Our target is a HypC/HybG/HupF family hydrogenase formation chaperone from an unclassified Cellulomonas, and the binder is a nanobody.

Target sequence: MCLGEVGRVVELRRGGWARVHTADRTVAVSLVTLDAPVEVGDWVVMHAGFALDRLSVAEAQDALALRAGLSPAATAAPRTPLEGSA

Starting binder sequence: QVQLQESGGGLVQAGESLRLSCAASGGTFSIYKMGWFRQAPGKEREFVASINIAKGKIYAMDFVKGRFTISRDNSKNTLYLQMNSLKPEDTAVYYCAAFVRLYGGRGILFFLYWGQGTQVTVSS

Structure prediction before any mutation:
Amino acid sequence: MCLGEVGRVVELRRGGWARVHTADRTVAVSLVTLDAPVEVGDWVVMHAGFALDRLSVAEAQDALALRAGLSPAATAAPRTPLEGSA
Amino acid sequence: QVQLQESGGGLVQAGESLRLSCAASGGTFSIYKMGWFRQAPGKEREFVASINIAKGKIYAMDFVKGRFTISRDNSKNTLYLQMNSLKPEDTAVYYCAAFVRLYGGRGILFFLYWGQGTQVTVSS
């Protein structure tokens, strides 16, 4: 069991693969686990090399805000970034 | 929290059938999709088929369409994979997976849970 990572699709590849840009890197992700097509610019949550679901823009923003609240930068900065889930 | 237990694997000859089962327990309210993956020796784990819990929508890879059927028994929280016309290349450990979505505060968390796997071996 692991927490999914959020990213934005930047390139679609053959065989149901995509390159997905996360906060600090681009990774290859299989889209075969999704039950609907995705386009470049769409948001996904992923784990273990597979896309778990597509996210709306609002869902992606919420998910990124939660992860920022969990990141060392968010916890260390004097400016308060986005709040996380409770 | 979610626990998955596969069963039904075994050794069969090419052309025969097997039915895999996956019992889900614990935290099952948060599961929105269940599926089957497989992993042959020395290869990456690969997706086979899934079913959306609420909508019942099924998605299966082309390499198994017409041969494998995924289904679910809601009353027993059990996922099935009926595998017909088995080929030696279907030899793998088959894993049940649960896609979990948890809502809390102002965010959504996504998790992927795996079963322990069940071996399917298809001899020529």

Both chains are numbered straight through from their first residue, not by an antibody scheme. Everything you'll hear about structure and binding was computed; none of it was measured.

## Variant 1: F99L

We begin in CDR3 of the binder. F99 lies against the target's L52, and the change is to leucine, which is smaller and not aromatic.

Judged against the parent, F99L is predicted to confer much improved binding to the target, so it carries forward. L99 keeps its contact with L52, but the whole pose shifts. The binder's Y32 now hydrogen-bonds to D53, and Y59 to the backbone of V32, while K33 and K57 each lose a hydrogen bond to the target's backbone. The smaller side chain may be what allows the shift.

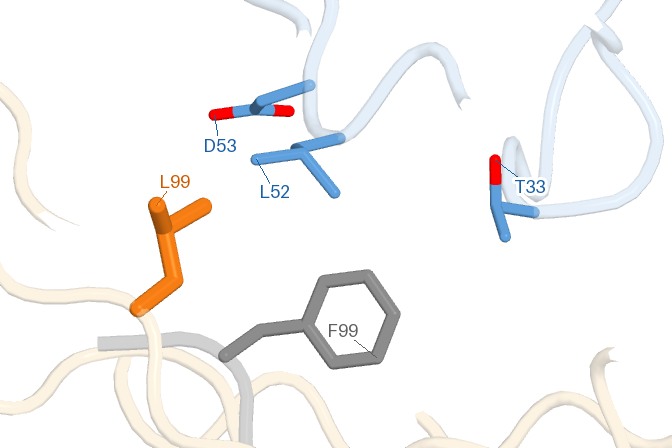
F99L close up, with the old side chain in gray, the new one in orange and target residues T33, L52 and D53 in blue. In every panel, a dashed line is a polar contact in that particular model; the text goes by what most predictions agree on, which may be fewer bonds.

## Variant 2: I108L/L112V

Two more CDR3 changes, made together. I108 sits against the target's E59 and D62. L112 touches H47 and L52, and its backbone hydrogen-bonds with the backbone of C2.

It is I108L/L112V that is being evaluated, and the resulting binder is predicted to be tighter than the parent. Both changes are kept. L108 also reaches A63, V112 holds every contact L112 had, and the binder's W114 now hydrogen-bonds to H47 and stacks up against it. Perhaps the smaller valine makes room for W114, but we can't divide the credit between the two.

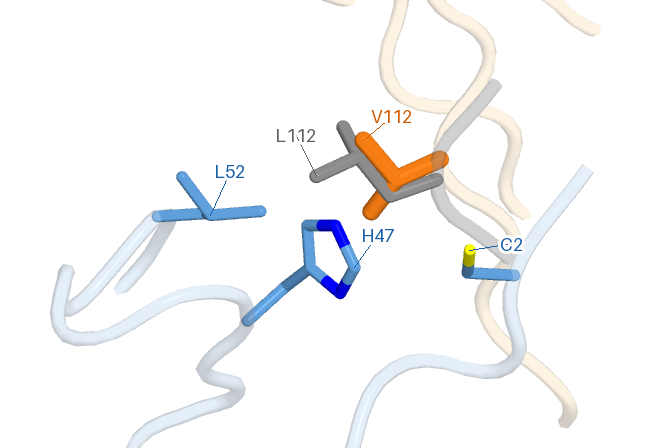
L112V close up, with target residues C2, H47 and L52.

## Variant 3: K33Y/S50N/F110I

In CDR1, K33 hydrogen-bonds to the backbone of the target's L52. In CDR2, S50 only grazes T33. In CDR3, F110 nestles against V45 and L55, and its backbone pairs with that of G4.

With K33Y/S50N/F110I, the overall complex seems, by prediction, more loosely bound. The parent stays as it was. Y33 makes only slight contact with T33 and L52, so the lysine's hydrogen bond is gone. N50 gains one to the backbone of T33, and I110 keeps all of F110's contacts. Losing the lysine may matter, but three changes came together and none can be blamed alone.

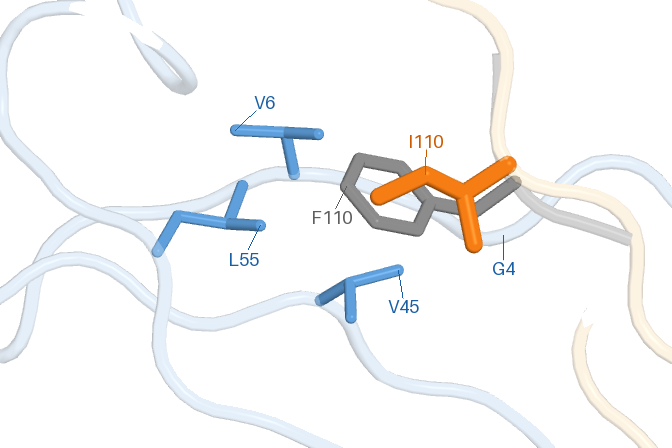
F110I close up, with target residues G4, V6, V45 and L55.

## Variant 4: R101A/F110L

R101, in CDR3, forms a salt bridge with the target's E59. F110 comes up again, here changed to leucine.

In the event of R101A/F110L, affinity for the target will probably decrease, according to the model. The parent is unchanged. A101 has no lasting contact with the target, while L110 keeps the contacts of F110. K33 picks up a salt bridge with D53, which doesn't seem to make up the difference. Alanine has no charge to offer E59, a likely part of the cost, though the pair leaves that unproven.

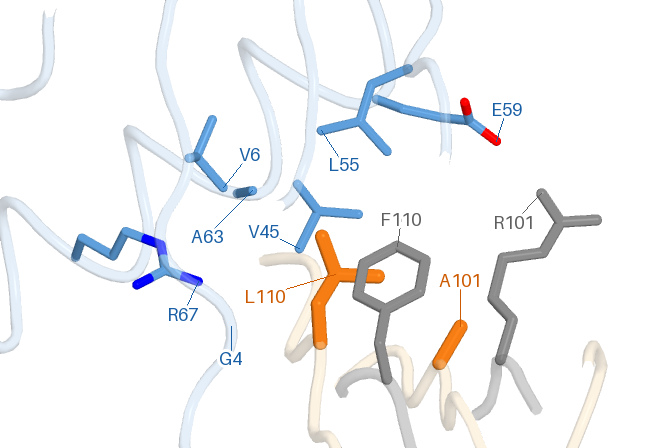
F110L and R101A close up, with target residues G4, V6, V45, L55, E59, A63 and R67.

## Variant 5: F110H

Now position 110 on its own. Remember what F110 has: V45 and L55 beside its side chain, and the backbone pairing with G4.

Should F110H be made, recognition of the target is predicted to deteriorate. We keep the parent. On paper H110 makes the same contacts, so the contact list doesn't explain the loss. A plausible reason is polarity: histidine is more polar than phenylalanine, and its neighbors here are greasy.

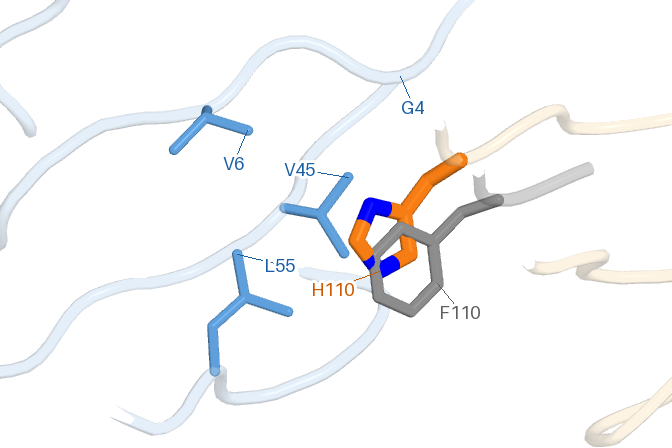
F110H close up, with target residues G4, V6, V45 and L55.

## Variant 6: R101Y

This is position 101 alone, where the parent's arginine has its salt bridge with the target's E59.

Judged against the parent, R101Y is predicted to confer diminished binding to the target, and it is dropped. Y101 finds no stable partner on the target. K33 again forms a salt bridge with D53, apparently without full compensation. The simplest inference is that E59 favors a positive charge, which tyrosine lacks.

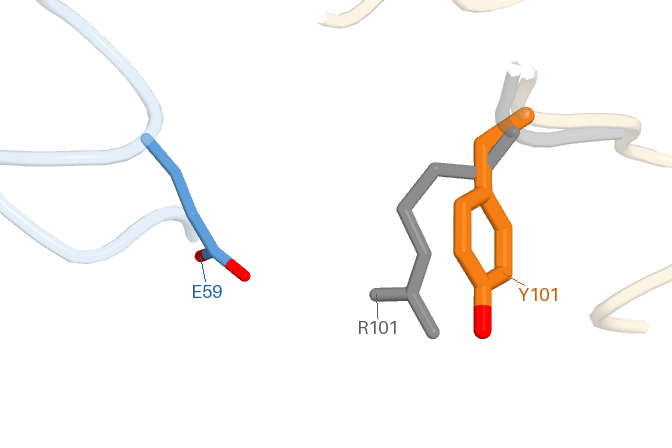
R101Y close up, with target residue E59.

## Variant 7: R106T

Further along CDR3, R106 comes near the target's L66 but makes little of it.

It is R106T that is being evaluated, and the resulting binder is predicted to be about as tight as the parent, which stays in place. T106 makes no lasting contact with the target. R106 was contributing little, so there was probably little to lose.

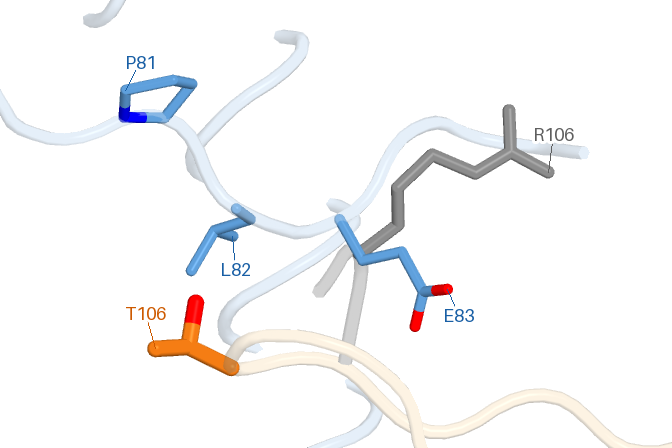
R106T close up, the old binder laid onto the new pose, with target residues P81, L82 and E83.

## Variant 8: L99M/Y103F

L99, from our first variant, rests on the target's L52. Y103, also in CDR3, makes slight contact with E59 and D62.

With L99M/Y103F, the overall complex is predicted to be much more loosely bound. The parent stands. M99 still rests on L52, and F103 loses only the slight contacts Y103 had. Those differences look too small for so large a drop, so the contacts don't explain it, and the two changes can't be separated.

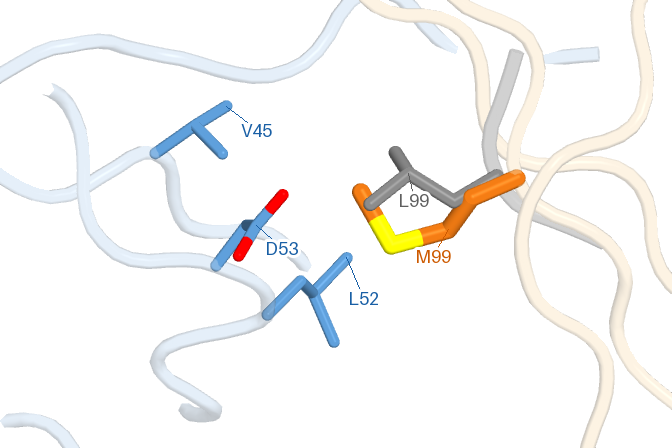
L99M close up, with target residues V45, L52 and D53.

## Variant 9: G104T

G104 is a CDR3 glycine with no stable contact to the target. The change gives it a small side chain.

In the event of G104T, affinity for the target will probably increase, says the prediction, and T104 joins the parent. The threonine itself makes no lasting contact either. What changes is nearby: the backbone of L108 now hydrogen-bonds with that of D62, while L108 gives up A63. The benefit may therefore be indirect, through the loop.

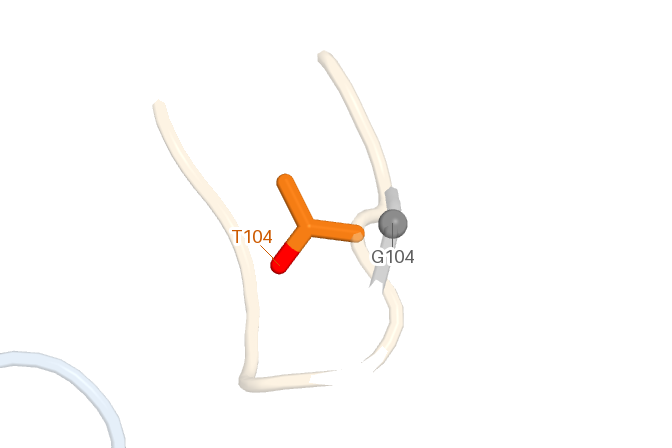
G104T close up, the old binder laid onto the new pose, with no target residue near enough to be drawn.

## Variant 10: F110L

Leucine at 110 again, this time alone. In the current parent, F110 touches the target's V6, V45 and L55, with its backbone paired to G4.

Should F110L be made, recognition of the target is predicted to deteriorate. The parent keeps its phenylalanine. L110 holds on to V45, L55 and the G4 pairing but loses V6, while L108 regains A63. Leucine is smaller than phenylalanine, so it probably fills this greasy patch less well.

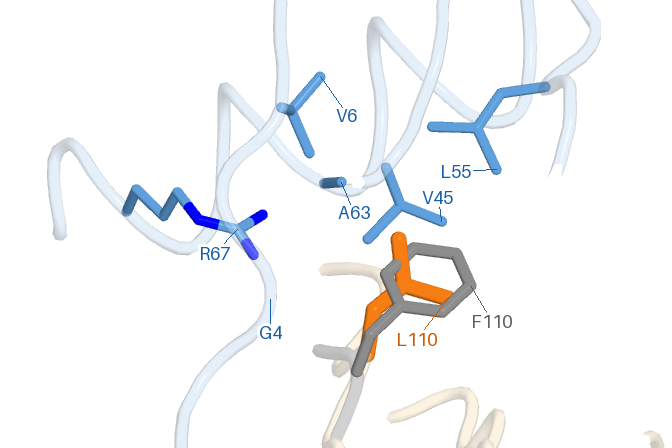
F110L close up, with target residues G4, V6, V45, L55, A63 and R67.

## Variant 11: Y32R/N52Y/F111A

Three changes in three loops. In CDR1, Y32 lies against the target's D53 and hydrogen-bonds to it. In CDR2, N52 has no lasting contact. In CDR3, F111 covers M1 and L3.

Judged against the parent, Y32R/N52Y/F111A is predicted to confer improved binding to the target, and all three go into the parent. R32 makes salt bridges with D53 and E59 and hydrogen-bonds to the backbone of R54. Y52 also hydrogen-bonds to D53. A111 keeps M1 but loses L3. Arginine's positive charge suits this acidic pair, a likely gain, though no single change has earned the credit.

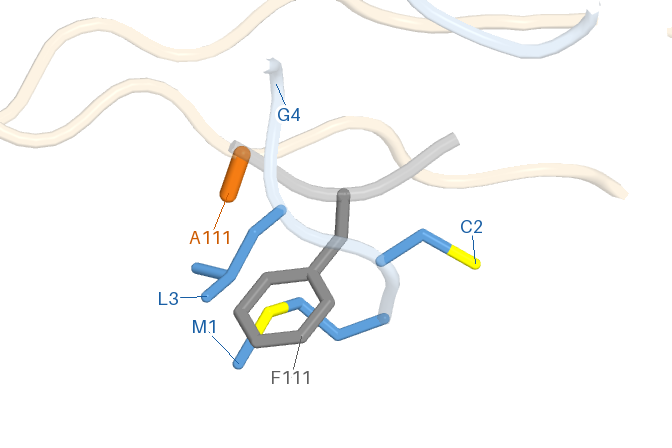
F111A close up, with target residues M1, C2, L3 and G4.

## Variant 12: Y59F/R106Q/Y113V

Y59, in CDR2, hydrogen-bonds to the backbone of the target's V32 and L34 and lies along T33, L34 and D35. R106 skims several residues from A65 to P72. Y113, late in CDR3, covers M1.

It is Y59F/R106Q/Y113V that is being evaluated, and the resulting binder is predicted to be about as tight as the parent, which is retained. F59 loses the hydrogen bonds but keeps its other contacts. Q106 gains a backbone pairing with L66, and V113 still covers M1. The gains and losses may simply offset each other.

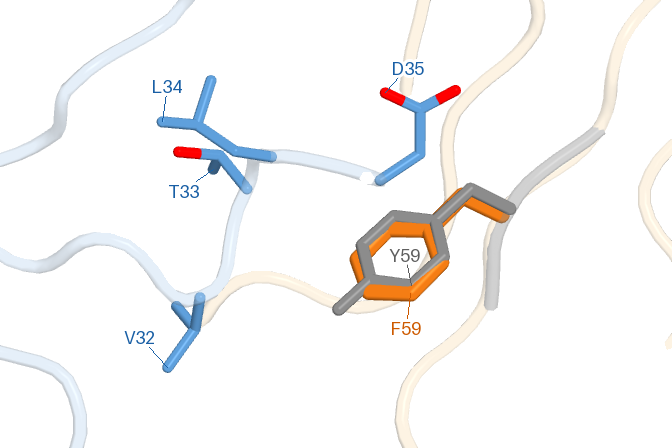
Y59F close up, with target residues V32, T33, L34 and D35.

## Variant 13: R101Q/Y103R

R101 has its salt bridge with the target's E59. In the current parent, Y103 rests on L82.

With R101Q/Y103R, the overall complex seems, by prediction, about as tightly bound as before. The parent doesn't change. Q101 is left with a glancing contact to E59, while R103 forms a new salt bridge with D62. One charge pairing replaces another, which may be why the balance holds.

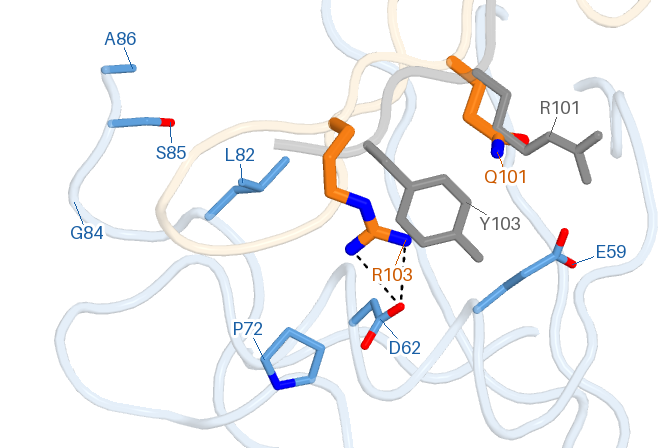
Y103R and R101Q close up, with target residues E59, D62, P72, L82, G84, S85 and A86.

## Variant 14: F29V/L108M/F110V

F29, in CDR1, has no lasting contact with the target. L108 touches E59 and D62 and pairs with D62 through its backbone. F110 covers V6, V45 and L55 and pairs with G4.

In the event of F29V/L108M/F110V, affinity for the target will probably decrease by a wide margin, the model suggests. The parent holds. M108 loses D62 entirely, V110 loses V6 and L55, and R32 loses its salt bridge with E59. Valine is much smaller than phenylalanine, which may account for some of this, but the three changes stay entangled.

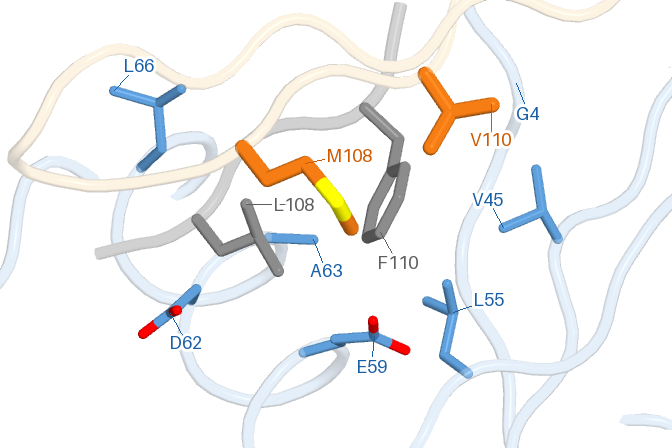
F110V and L108M close up, with target residues G4, V45, L55, E59, D62, A63 and L66.

## Variant 15: G105S

G105 is the glycine next to T104, and it has no lasting contact with the target.

Should G105S be made, recognition of the target is predicted to continue essentially unaltered. The parent stays. S105 makes no lasting contact either, which fits the flat result.

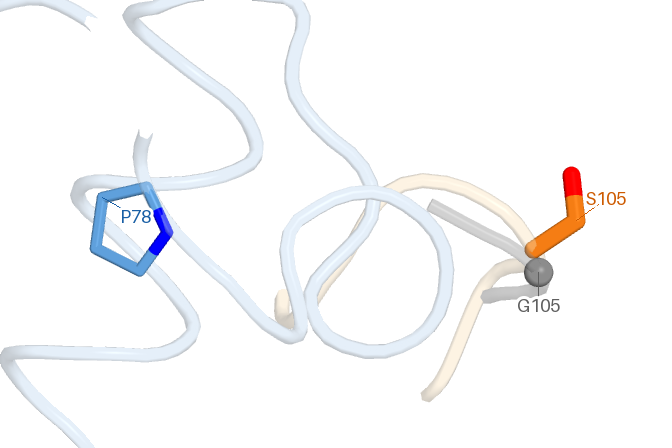
G105S close up, with target residue P78.

## Variant 16: R32Y/Y59V

This puts tyrosine back at 32, where the parent's arginine bridges D53 and E59 and hydrogen-bonds to the backbone of R54. Y59 has its hydrogen bonds to the backbone of V32 and L34.

Judged against the parent, R32Y/Y59V is predicted to confer diminished binding to the target, so neither change is kept. Y32 keeps D53 but loses E59 and R54. V59 loses both hydrogen bonds. K55 gains a salt bridge with D35, seemingly not enough. Tyrosine has no positive charge for E59, a reasonable suspect, but Y59V could share the blame.

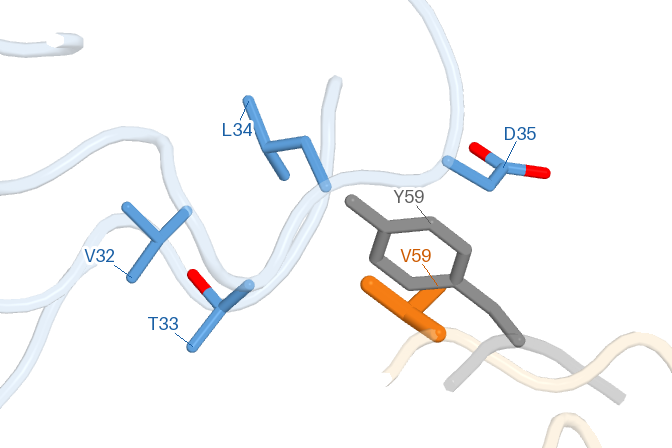
Y59V close up, with target residues V32, T33, L34 and D35.

## Variant 17: R106G

R106 once more, alone, skimming the target between A65 and P72.

It is R106G that is being evaluated, and the resulting binder is predicted to be about as tight as the parent, which remains. G106 has no side chain to offer, but its backbone pairs with that of L66. Once again the arginine side chain seems dispensable.

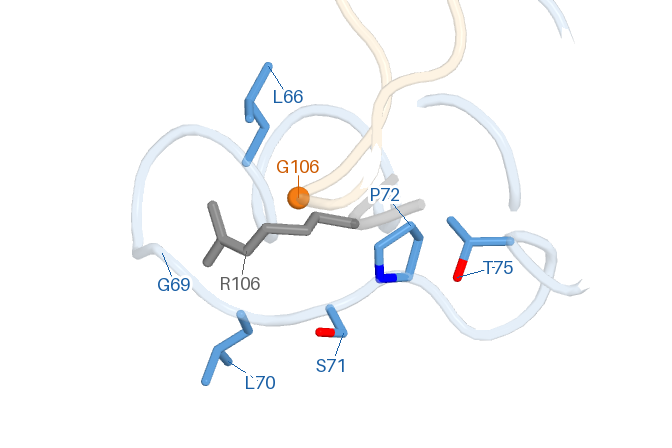
R106G close up, with target residues L66, G69, L70, S71, P72 and T75.

## Variant 18: L99H/Y103K/T104M

All three are in CDR3. L99 sits against the target's V45 and L52, Y103 rests on L82, and T104 lightly brushes L66, P78 and L82.

With L99H/Y103K/T104M, the overall complex is predicted to be much more loosely bound. The parent is untouched. H99 trades V45 for D53, and neither K103 nor M104 finds a stable contact. R32 and Y59 each lose a hydrogen bond to the target's backbone. Histidine's polarity may suit V45 and L52 poorly, though the blame can't be divided.

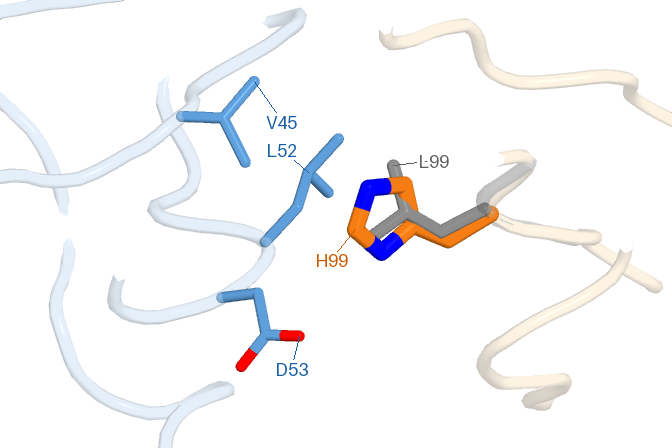
L99H close up, with target residues V45, L52 and D53.

## Variant 19: V112Q

V112 touches the target's H47 and L52, and its backbone pairs with that of C2.

In the event of V112Q, affinity for the target will probably decrease, by the model's reckoning, and the valine stays. Q112 keeps all those contacts, but R32 loses E59 and the backbone of R54. Glutamine is larger and more polar than valine, which may disturb the fit.

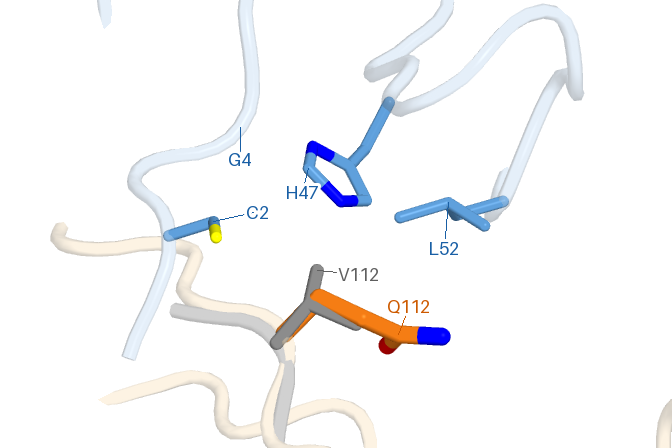
V112Q close up, with target residues C2, G4, H47 and L52.

## Where we end up

The best design overall is the parent as it has stood since Y32R/N52Y/F111A. It also carries F99L, I108L, L112V and G104T, and it is predicted to bind far more tightly than the starting nanobody.

Final binder sequence: QVQLQESGGGLVQAGESLRLSCAASGGTFSIRKMGWFRQAPGKEREFVASIYIAKGKIYAMDFVKGRFTISRDNSKNTLYLQMNSLKPEDTAVYYCAALVRLYTGRGLLFAVYWGQGTQVTVSS

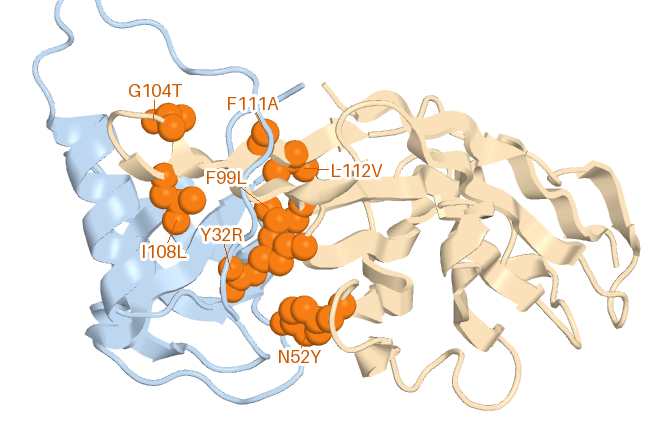
The whole final complex, target in pale blue and binder in pale orange, with the side chains that differ from the start shown as orange spheres.

## What this target wants from a binder

First, the predictions favor a large, greasy aromatic at 110, against V6, V45 and L55. Histidine and leucine each look worse there on their own, and isoleucine and valine appear only in weaker combinations.

Second, they favor positive charge facing the acidic D53, E59 and D62. R101 is the clearest case: tyrosine alone costs binding, while glutamine breaks even only alongside Y103R. R32 fits the same idea, but it was never tested by itself.

Third, they favor modest hydrophobic side chains at 99 and 112. Leucine beats phenylalanine at 99, and valine beats glutamine at 112. Leucine at 108 also looks suitable, though it arrived together with L112V.

Position 104 prefers threonine to glycine, for reasons the contacts only hint at. Positions 105 and 106 tolerate change, so they are places to adjust other properties rather than to seek affinity.

What to avoid, then, is polarity at 110 or 112, a shrunken side chain at 110, and the loss of R101's charge with nothing to replace it. The combined changes remain open questions, and testing them one at a time would be the way to settle them.